Point mutations in a minibinder against a bacterial hydroxymyristoyl-ACP dehydratase

The target is hydroxymyristoyl-ACP dehydratase from Bacteroidia, possibly one domain of the full protein, and the binder is a 90-residue minibinder.

Target sequence: MKQPLYEGESIKKLIPQRMPIMMVDTFYDATPEEGHTGLTVAEDNFFCREGHFIEPGLIEHIAQSASAFAGYNAIAEGKETPIGFIGEVKNFKMNFLPKAGDRILTEIKIQSVVMNITLLTAEAKVDGNVAASCTMKIFIKE
Starting binder sequence: MSSSYVVIPSSPELSELLTKVSPDIQKEFLNLYIKILELLIKLSNNDDDDDDDDDEKEKIRNSLAKQLDKLLEKMKKKVEKSEKEIKKNQ

This is the structural model for those sequences.
């Protein structure tokens, strides 16, 4: 029941990716250390194979979620939205594949920030069940 | 000194390319991109248990970043060629 801060066209203010590769459709709320995003898996999403959103799709969704969180923080500081790159993925665990039509809700938690490197953890859930989790190192280009 | 690897799974250039090409070309690039992401997952799953593997993992990450940059440049060139062919044929 949370009201999103960014959805529809406004999500484009947070991330540079566009359709068909845009993999975040909603940004809900954030603290300095946590961000929350969403994605409804379209039936024709290119990461779907036989009705299931595959592991590469979850990685892309988490990466774009991290980018959305960085964009949100940049706007809050009066800065231009940064470009972020995945530097490393660790401990990727997949419990199940989301299905087409599922609503993915993802939590990003910042673990540390050293210079232009952000270490975060992510959990992507469907119906309250963790579909996937990982630790990710993101490089921010200013 | 920071790690110098860069992985761009959905850079602005890829996003822009996909909006400008035919569906057949979109499928070609999307399949290549999925394979790159599968390599990232493989790196994630194989290397947490052993400190001795950190150097090998870093080499793989650096190679992956180089291949991604090359792939993005190749995709850029294909977009330019495809746009010219589409205009010539219509």
């Amino acid at each position: 029941m949370k009201q999103p801060l960014y959805e529809g066209e406004s999500i484009k203010k947070l991330i540079p990716q566009r359709m068909p590769i845009m993999m975040v459709d909603t940004f809900y709320d954030a603290t300095p250390e946590e961000g929350h995003t969403g994605l409804t898996v379209a039936e024709d999403n290119f990461f779907c194979r036989e009705g299931h959103f595959i592991e590469p799709g979850l990685i892309e969704h988490i990466a774009q979620s991290a980018s959305a969180f960085a964009g949100y923080n940049a706007i809050a500081e009066g800065k231009e939205t940064p470009i972020g790159f995945i530097g490393e993925v660790k401990n990727f665990k997949m419990n199940f594949l989301p299905k087409a039509g599922d609503r993915i809700l993802t939590e990003i938690k910042i673990q540390s920030v050293v210079m232009n490197i952000t270490l975060l953890t992510a959990e992507a859930k469907v119906d309250g069940n963790v579909a996937a989790s990982c630790t990710m190192k993101i490089f921010i280009k200013e | 000194m920071s790690s110098s690897y860069v992985v761009i799974p959905s850079s602005p250039e890829l996003s822009e390319l996909l909006t400008k090409v035919s569906p057949d070309i979109q499928k070609e690039f999307l399949n290549l991109y999925i394979k790159i992401l599968e390599l990232l997952i493989k790196l994630s799953n194989n290397d947490d248990d052993d400190d001795d593997d950190d150097d090998e993992k870093e080499k793989i990450r650096n190679s992956l970043a180089k291949q991604l940059d090359k792939l993005l440049e190749k995709m850029k060139k294909k977009v330019e060629k495809s746009e010219k062919e589409i205009k010539k044929n219509q």

Every structure here was modelled and every binding effect was predicted by scoring those modelled interfaces; nothing was measured.

The first mutation was Leu37→Glu, in the binder's second helix. With it, the overall complex was predicted to be more loosely bound, so the starting design stayed on as the parent. Leu37 packed on the target's Pro56. Glu37 still reached Pro56 and also touched Ile59, but its negative charge sat near the target's Glu60, while neighbouring Glu38 lost its own contact with Pro56. The likely reason is charge: an acid had replaced a greasy side chain beside another acid.

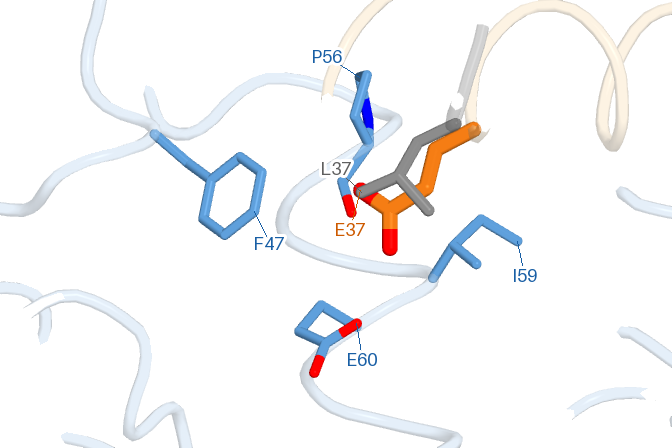
Close-up of Leu37→Glu, with the old side chain in gray, the new one in orange and the target's Phe47, Pro56, Ile59 and Glu60 in blue. In every panel, a dashed line is a polar contact in that particular model; the text follows the consensus of the predictions, so the two can differ.

Next came Lys57→Tyr, in the third helix. Against the parent, this mutant was predicted to tie on affinity, and it was not carried forward. Neither Lys57 nor Tyr57 had a steady contact with the target, which probably explains the flat result. The differences lay elsewhere: binder Ser15 picked up a contact with Arg18, Leu18 let go of Pro20, Tyr33 let go of Ile21, and Ser44 bonded to the backbone of Asn91 through its own backbone instead of its side chain.

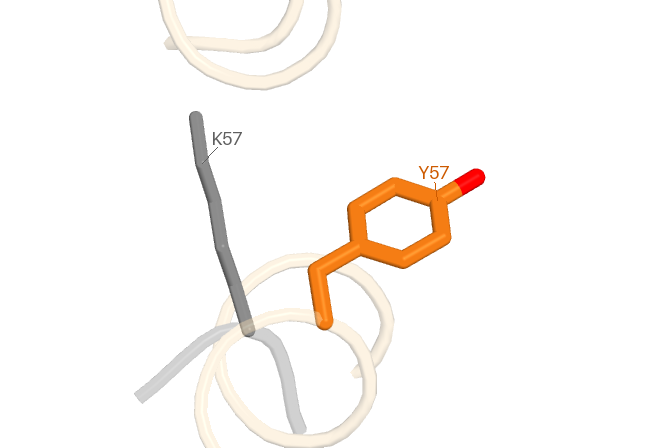
Close-up of Lys57→Tyr, with the old binder laid onto the new pose and no target residue close enough to be drawn.

Ser15→Trp changed a small polar residue in the first helix to a large aromatic one. The binding outlook was predicted to be negative, and the parent stayed as it was. Ser15 had packed on the target's Gln17, and its side chain had hydrogen-bonded to the backbone of Arg18. Trp15 packed on Pro16, Gln17 and Ile21, but that hydrogen bond was gone, and nearby Leu18 lost its contact with Pro20. The wider contact apparently did not make up for the lost polar one.

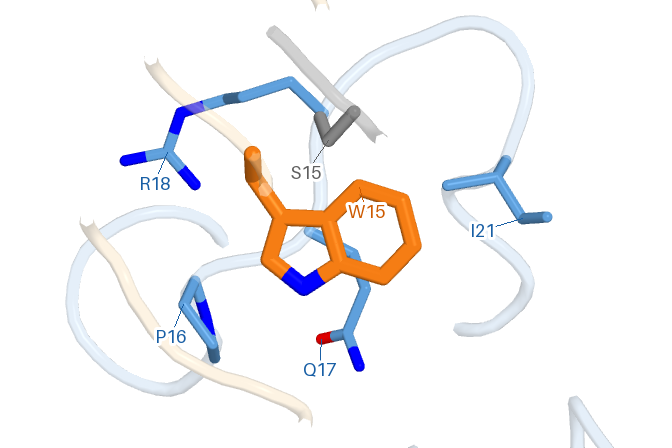
Close-up of Ser15→Trp, with the target's Pro16, Gln17, Arg18 and Ile21.

Tyr33→Leu fell in the middle of the second helix. Carrying it, the binder was predicted to interact with the target more weakly than the parent did, and the mutation was dropped. Tyr33 had packed on Ile21, Phe47 and Glu60 of the target and hydrogen-bonded to Glu60. Leu33 only grazed Ile21 and Phe47 and lost Glu60 altogether, although binder Leu37 gained a contact with Ile59. The shorter side chain probably left this spot poorly filled.

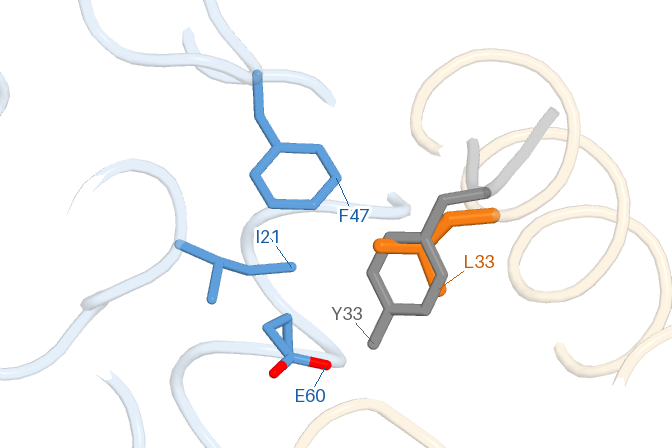
Close-up of Tyr33→Leu, with the target's Ile21, Phe47 and Glu60.

Ser3→Ile lay in the loop at the binder's start. Binding was predicted to stay flat with this mutation, and the parent was kept. Ser3 had no steady contact with the target, whereas Ile3 packed on Phe139. Further along, the side chain of Asn45 gained a hydrogen bond to the backbone of Phe92, and Ser44 again swapped its side-chain bond to the backbone of Asn91 for one made by its own backbone. The contacts do not say why a new greasy contact brought no predicted gain.

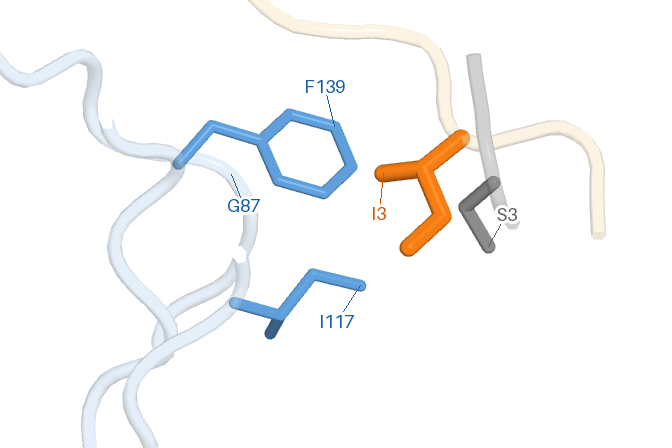
Close-up of Ser3→Ile, with the target's Gly87, Ile117 and Phe139.

Tyr33→Asn returned to the second helix with a small polar side chain. With it, the overall complex was predicted to be more loosely bound, and the parent was unchanged. Asn33 kept none of the tyrosine's steady contacts with Ile21, Phe47 and Glu60. Binder Gln26 gained Pro20 and Leu37 gained Ile59, evidently without making good the loss. As with leucine, the replacement was probably too small to fill the space.

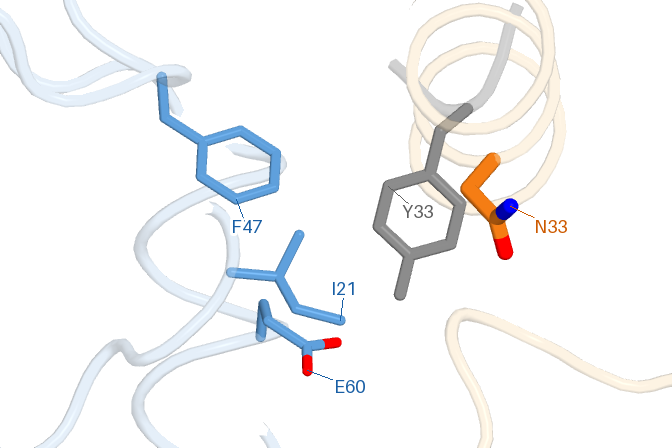
Close-up of Tyr33→Asn, with the target's Ile21, Phe47 and Glu60.

Pro12→Ala sat near the start of the first helix. Against the parent, this mutant was predicted to win on affinity, so it was carried forward and became the new parent. Pro12 had packed on the target's Pro16, and Ala12 kept that contact while adding Gln17. The smaller side chain may have let this stretch settle better against the target, though so modest a change in contacts is thin evidence.

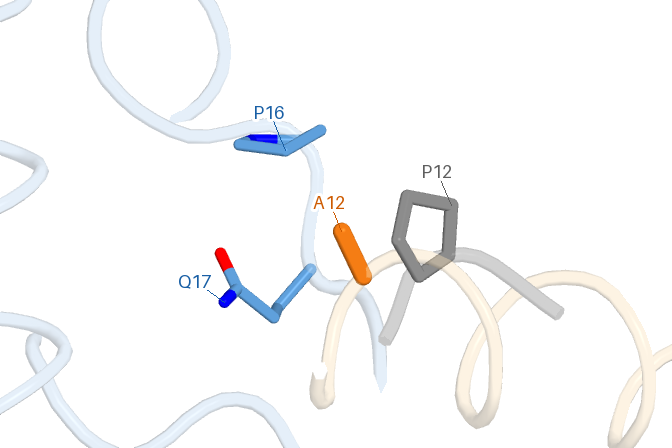
Close-up of Pro12→Ala, with the target's Pro16 and Gln17.

Leu37→Asp, made on that new parent, brought a negative charge back to position 37. The binding outlook was predicted to be strongly negative, a large drop, and the mutation was discarded. Asp37 still packed on Pro56 but, like Glu37 before it, sat near Glu60 with the same charge. Binder Leu14, Leu30 and Tyr33 all lost their contacts with Ile21, while the side chain of Ser44 gained a hydrogen bond to the backbone of Val89. Repulsion between the acids is again the likely cause.

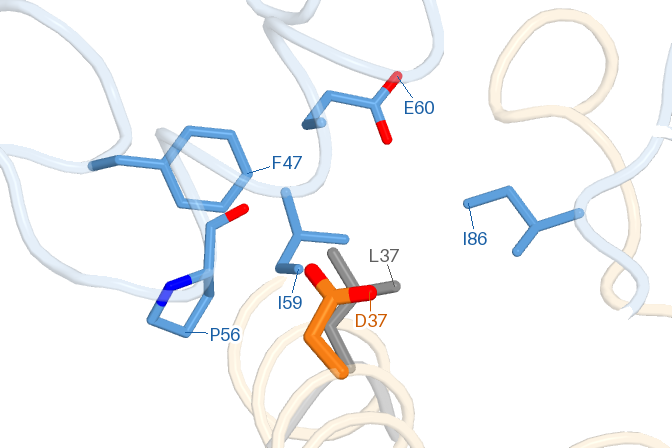
Close-up of Leu37→Asp, with the target's Phe47, Pro56, Ile59, Glu60 and Ile86.

Pro9→Tyr was in the loop leading into the first helix. Carrying it, the binder was predicted to interact with the target about as strongly as the parent did, and the parent stayed. Pro9 had made only a glancing contact with the target's Phe85, and Tyr9 did no better. A larger aromatic side chain that finds no new partner would be expected to change little.

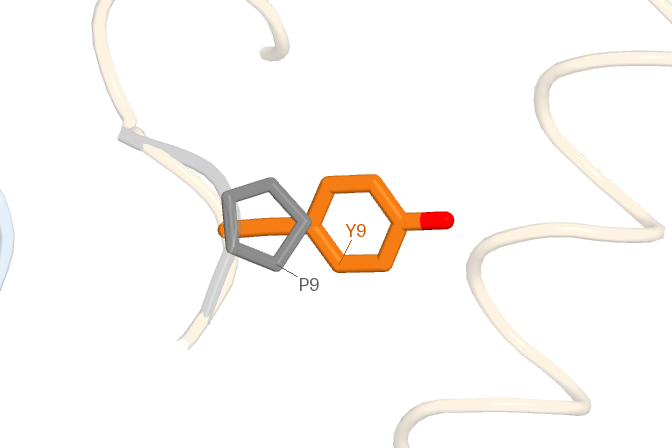
Close-up of Pro9→Tyr, with no target residue close enough to be drawn.

Tyr5→Ile was in the same loop, nearer the start of the chain. Binding was predicted to stay flat with this mutation, and it was not kept. In the starting design Tyr5 had packed on Glu88 and Phe139, but in the parent's pose it held no steady contact, and Ile5 held none either. With little at stake on either side of the change, a neutral result is unsurprising.

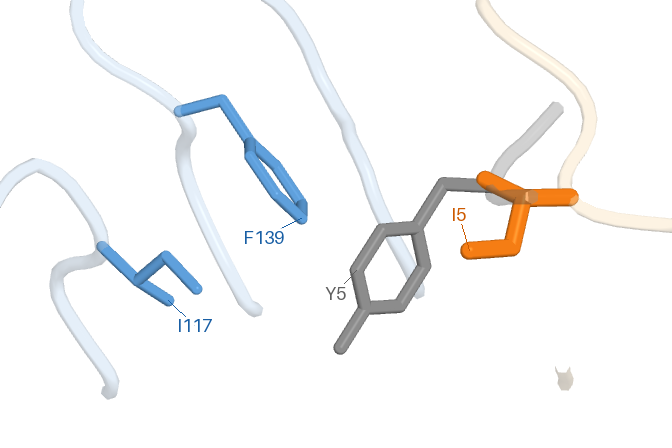
Close-up of Tyr5→Ile, with the target's Ile117 and Phe139.

Ser15→Ile put a greasy, branched side chain at the position where tryptophan had been tried. With it, the overall complex was predicted to be more loosely bound, and the parent stood. Ile15 packed on the target's Arg18 and Ile21, but contact with Gln17 and the side-chain hydrogen bond to the backbone of Arg18 were lost. Leu14 also lost Ile21, and Leu18 lost Pro20. Both replacements at position 15 gave up the serine's hydrogen bond, which is the probable common fault.

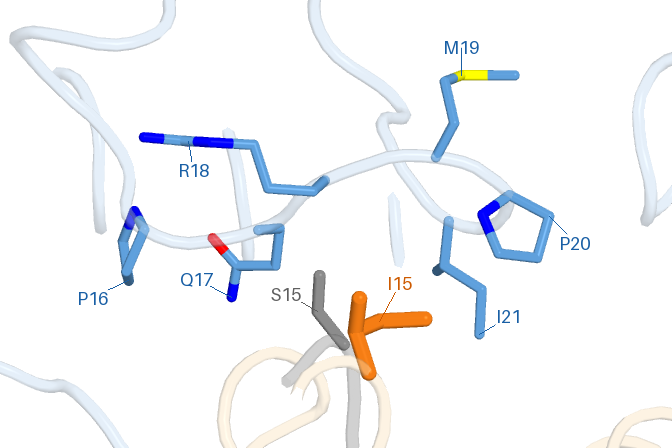
Close-up of Ser15→Ile, with the target's Pro16, Gln17, Arg18, Met19, Pro20 and Ile21.

Tyr33→Met tried a long, flexible, greasy side chain in the second helix. Against the parent, this mutant was predicted to tie on affinity, so it was not carried forward. Tyr33 had packed on Ile21 and Glu60 and hydrogen-bonded to Glu60; Met33 gave up Glu60 but packed on Ile21 and Phe47. Around it, Glu13 gained Phe85 and Leu37 gained Phe47, while Leu14 and Leu30 lost Ile21 and Leu18 lost Pro20. Since methionine held up without the hydrogen bond, filling the space seems to matter more here than that bond.

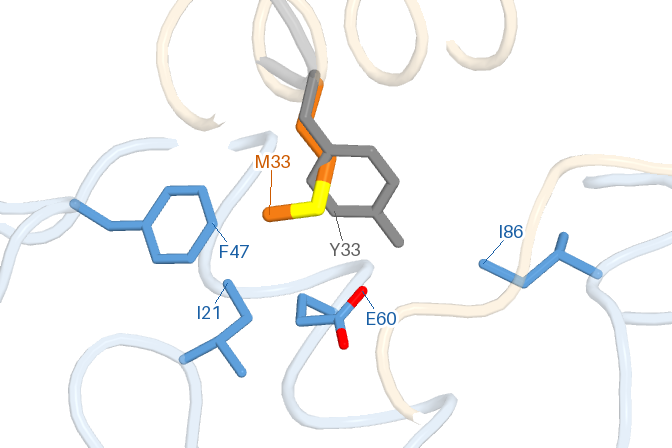
Close-up of Tyr33→Met, with the target's Ile21, Phe47, Glu60 and Ile86.

Asn31→Phe was also in the second helix. The binding outlook was predicted to be neutral, and the parent was retained. Asn31 had hydrogen-bonded to the target's Arg49, and Phe31 made no steady contact at all. The bond to Arg49 was apparently worth little, perhaps because it lay at a polar spot where water can take its place.

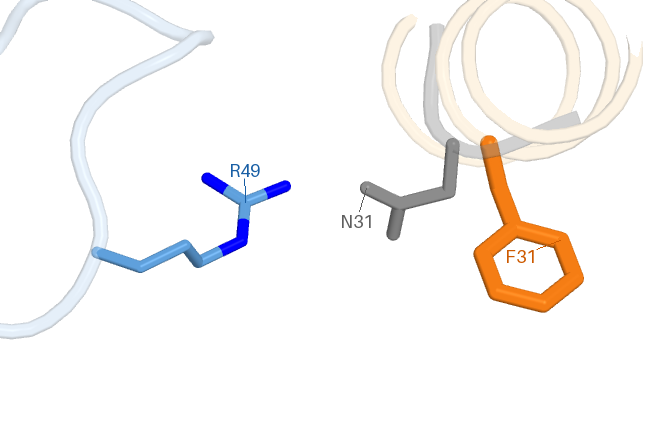
Close-up of Asn31→Phe, with the target's Arg49.

Ser11→Val fell at the start of the first helix. Carrying it, the binder was predicted to interact with the target more weakly than the parent did, and the mutation was dropped. Ser11 had hydrogen-bonded to the target's Gln17 and Glu60. Val11 packed on both and on Ile21, but it cannot form those hydrogen bonds through its side chain, and Leu14 lost its contact with Ile21. Losing the polar partnership probably cost more than the added packing returned.

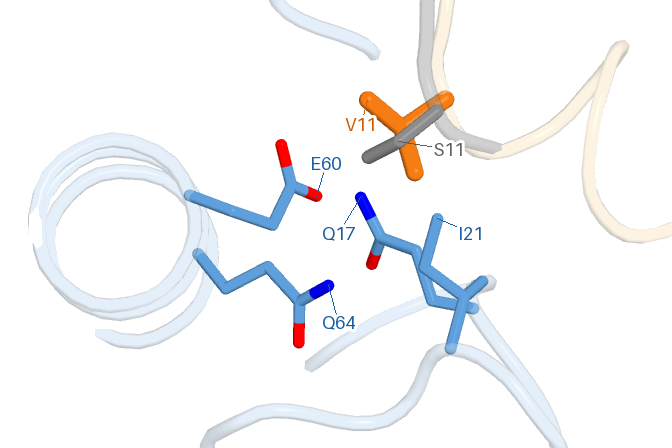
Close-up of Ser11→Val, with the target's Gln17, Ile21, Glu60 and Gln64.

Ser11→Leu put a larger greasy residue at the same position. Binding was predicted to go down with this mutation, and the parent was kept. Leu11 packed on Ile21 and Glu60, again without the serine's hydrogen bonds to Gln17 and Glu60. Leu18 exchanged Pro20 for Ile21, Leu14 lost Ile21, and Ser15 lost its packing on Gln17. The explanation offered for valine fits here too.

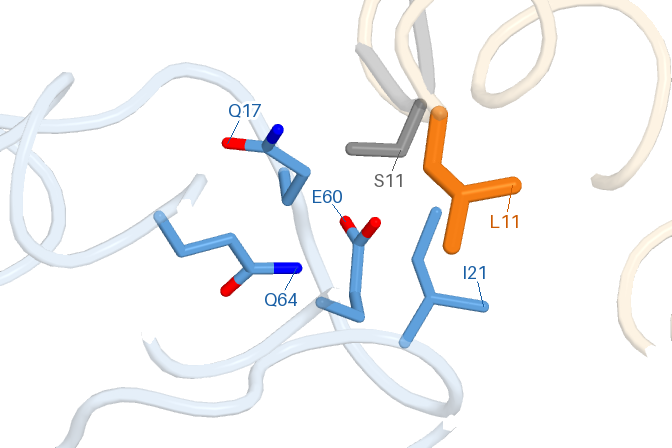
Close-up of Ser11→Leu, with the target's Gln17, Ile21, Glu60 and Gln64.

Ile8→Tyr was in the loop before the first helix. With it, the overall complex was predicted to be more tightly bound, and the mutant became the new parent. Ile8 and Tyr8 both packed on the target's Ile86, and Leu14 lost its contact with Ile21. The listed contacts therefore do not account for the gain; a broader aromatic surface over Ile86 is one possibility.

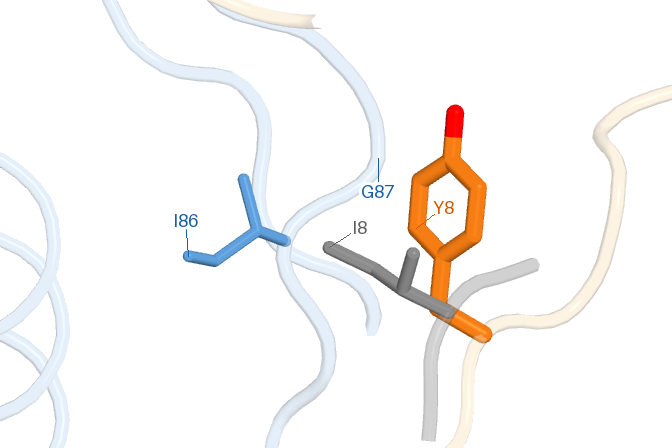
Close-up of Ile8→Tyr, with the target's Ile86 and Gly87.

Ser63→Lys lay in the third helix, away from the target. Against the parent, this mutant was predicted to win on affinity, and it was carried forward. Neither Ser63 nor Lys63 had a steady contact with the target. In the loop near the binder's start, however, Val6 gained Phe85 and Phe139, and Val7 gained a backbone-to-backbone hydrogen bond with Ile86, while Tyr5 lost Phe139, Tyr8 lost Ile86 and Gln26 lost Pro20. How a distant lysine would bring this about is not clear from the contacts.

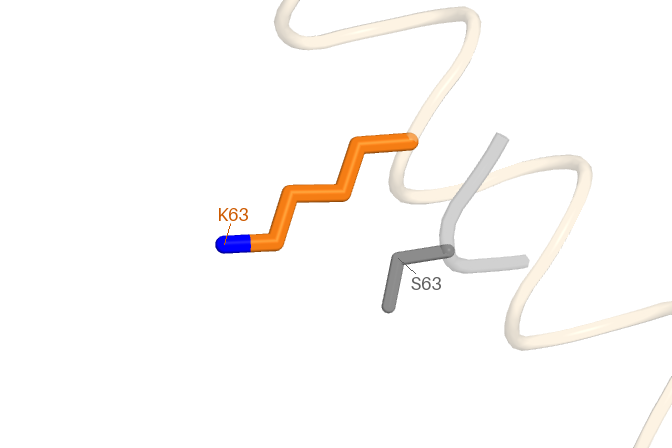
Close-up of Ser63→Lys, with the old binder laid onto the new pose and no target residue close enough to be drawn.

That mutant was the best of the run. It combined Pro12→Ala, Ile8→Tyr and Ser63→Lys, and was predicted to bind far better than the starting design, in a pose the model held with confidence.

Final binder sequence: MSSSYVVYPSSAELSELLTKVSPDIQKEFLNLYIKILELLIKLSNNDDDDDDDDDEKEKIRNKLAKQLDKLLEKMKKKVEKSEKEIKKNQ

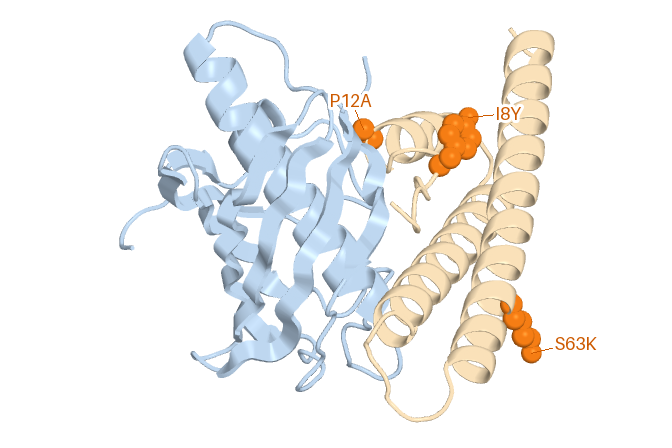
The whole final complex, with the target in pale blue, the binder in pale orange and the side chains that differ from the start shown as orange spheres.

What the predictions favor for this target is a greasy second helix framed by well-placed polar residues. Along that helix, Leu30, Ile34, Leu37 and Ile41 faced the target's Phe46, Phe47, Pro56, Ile59 and Phe92. Of these only position 37 was tested, and there an acid near Glu60 should be avoided. Position 33 wants a side chain long enough to cover Ile21: tyrosine and methionine were predicted to do equally well, while leucine and asparagine fell short.

On the first helix, the predictions favor small polar residues at 11 and 15. Serine at 11 met Gln17 and Glu60, serine at 15 met the backbone of Arg18, and greasy replacements lost those bonds however much packing they added. Alanine was preferred to proline at 12. At the helix's edges, Glu13 paired with Lys141 and Asp47 with Lys90 in the final model, and the side chain of Ser44 bonded to the backbone of Val89, Asn91 and Phe92; none of these was tested by mutation.

In the loop before the first helix, tyrosine at 8 was favored over isoleucine, though its contact with Ile86 did not persist in the final model, where Val6 and Val7 covered Phe85, Ile86 and Phe139. Lysine at 63 was also favored, for reasons the contacts leave open. The single changes tried at 3, 5, 9, 31 and 57 made little predicted difference, so those positions look like poor places to seek affinity with similar substitutions.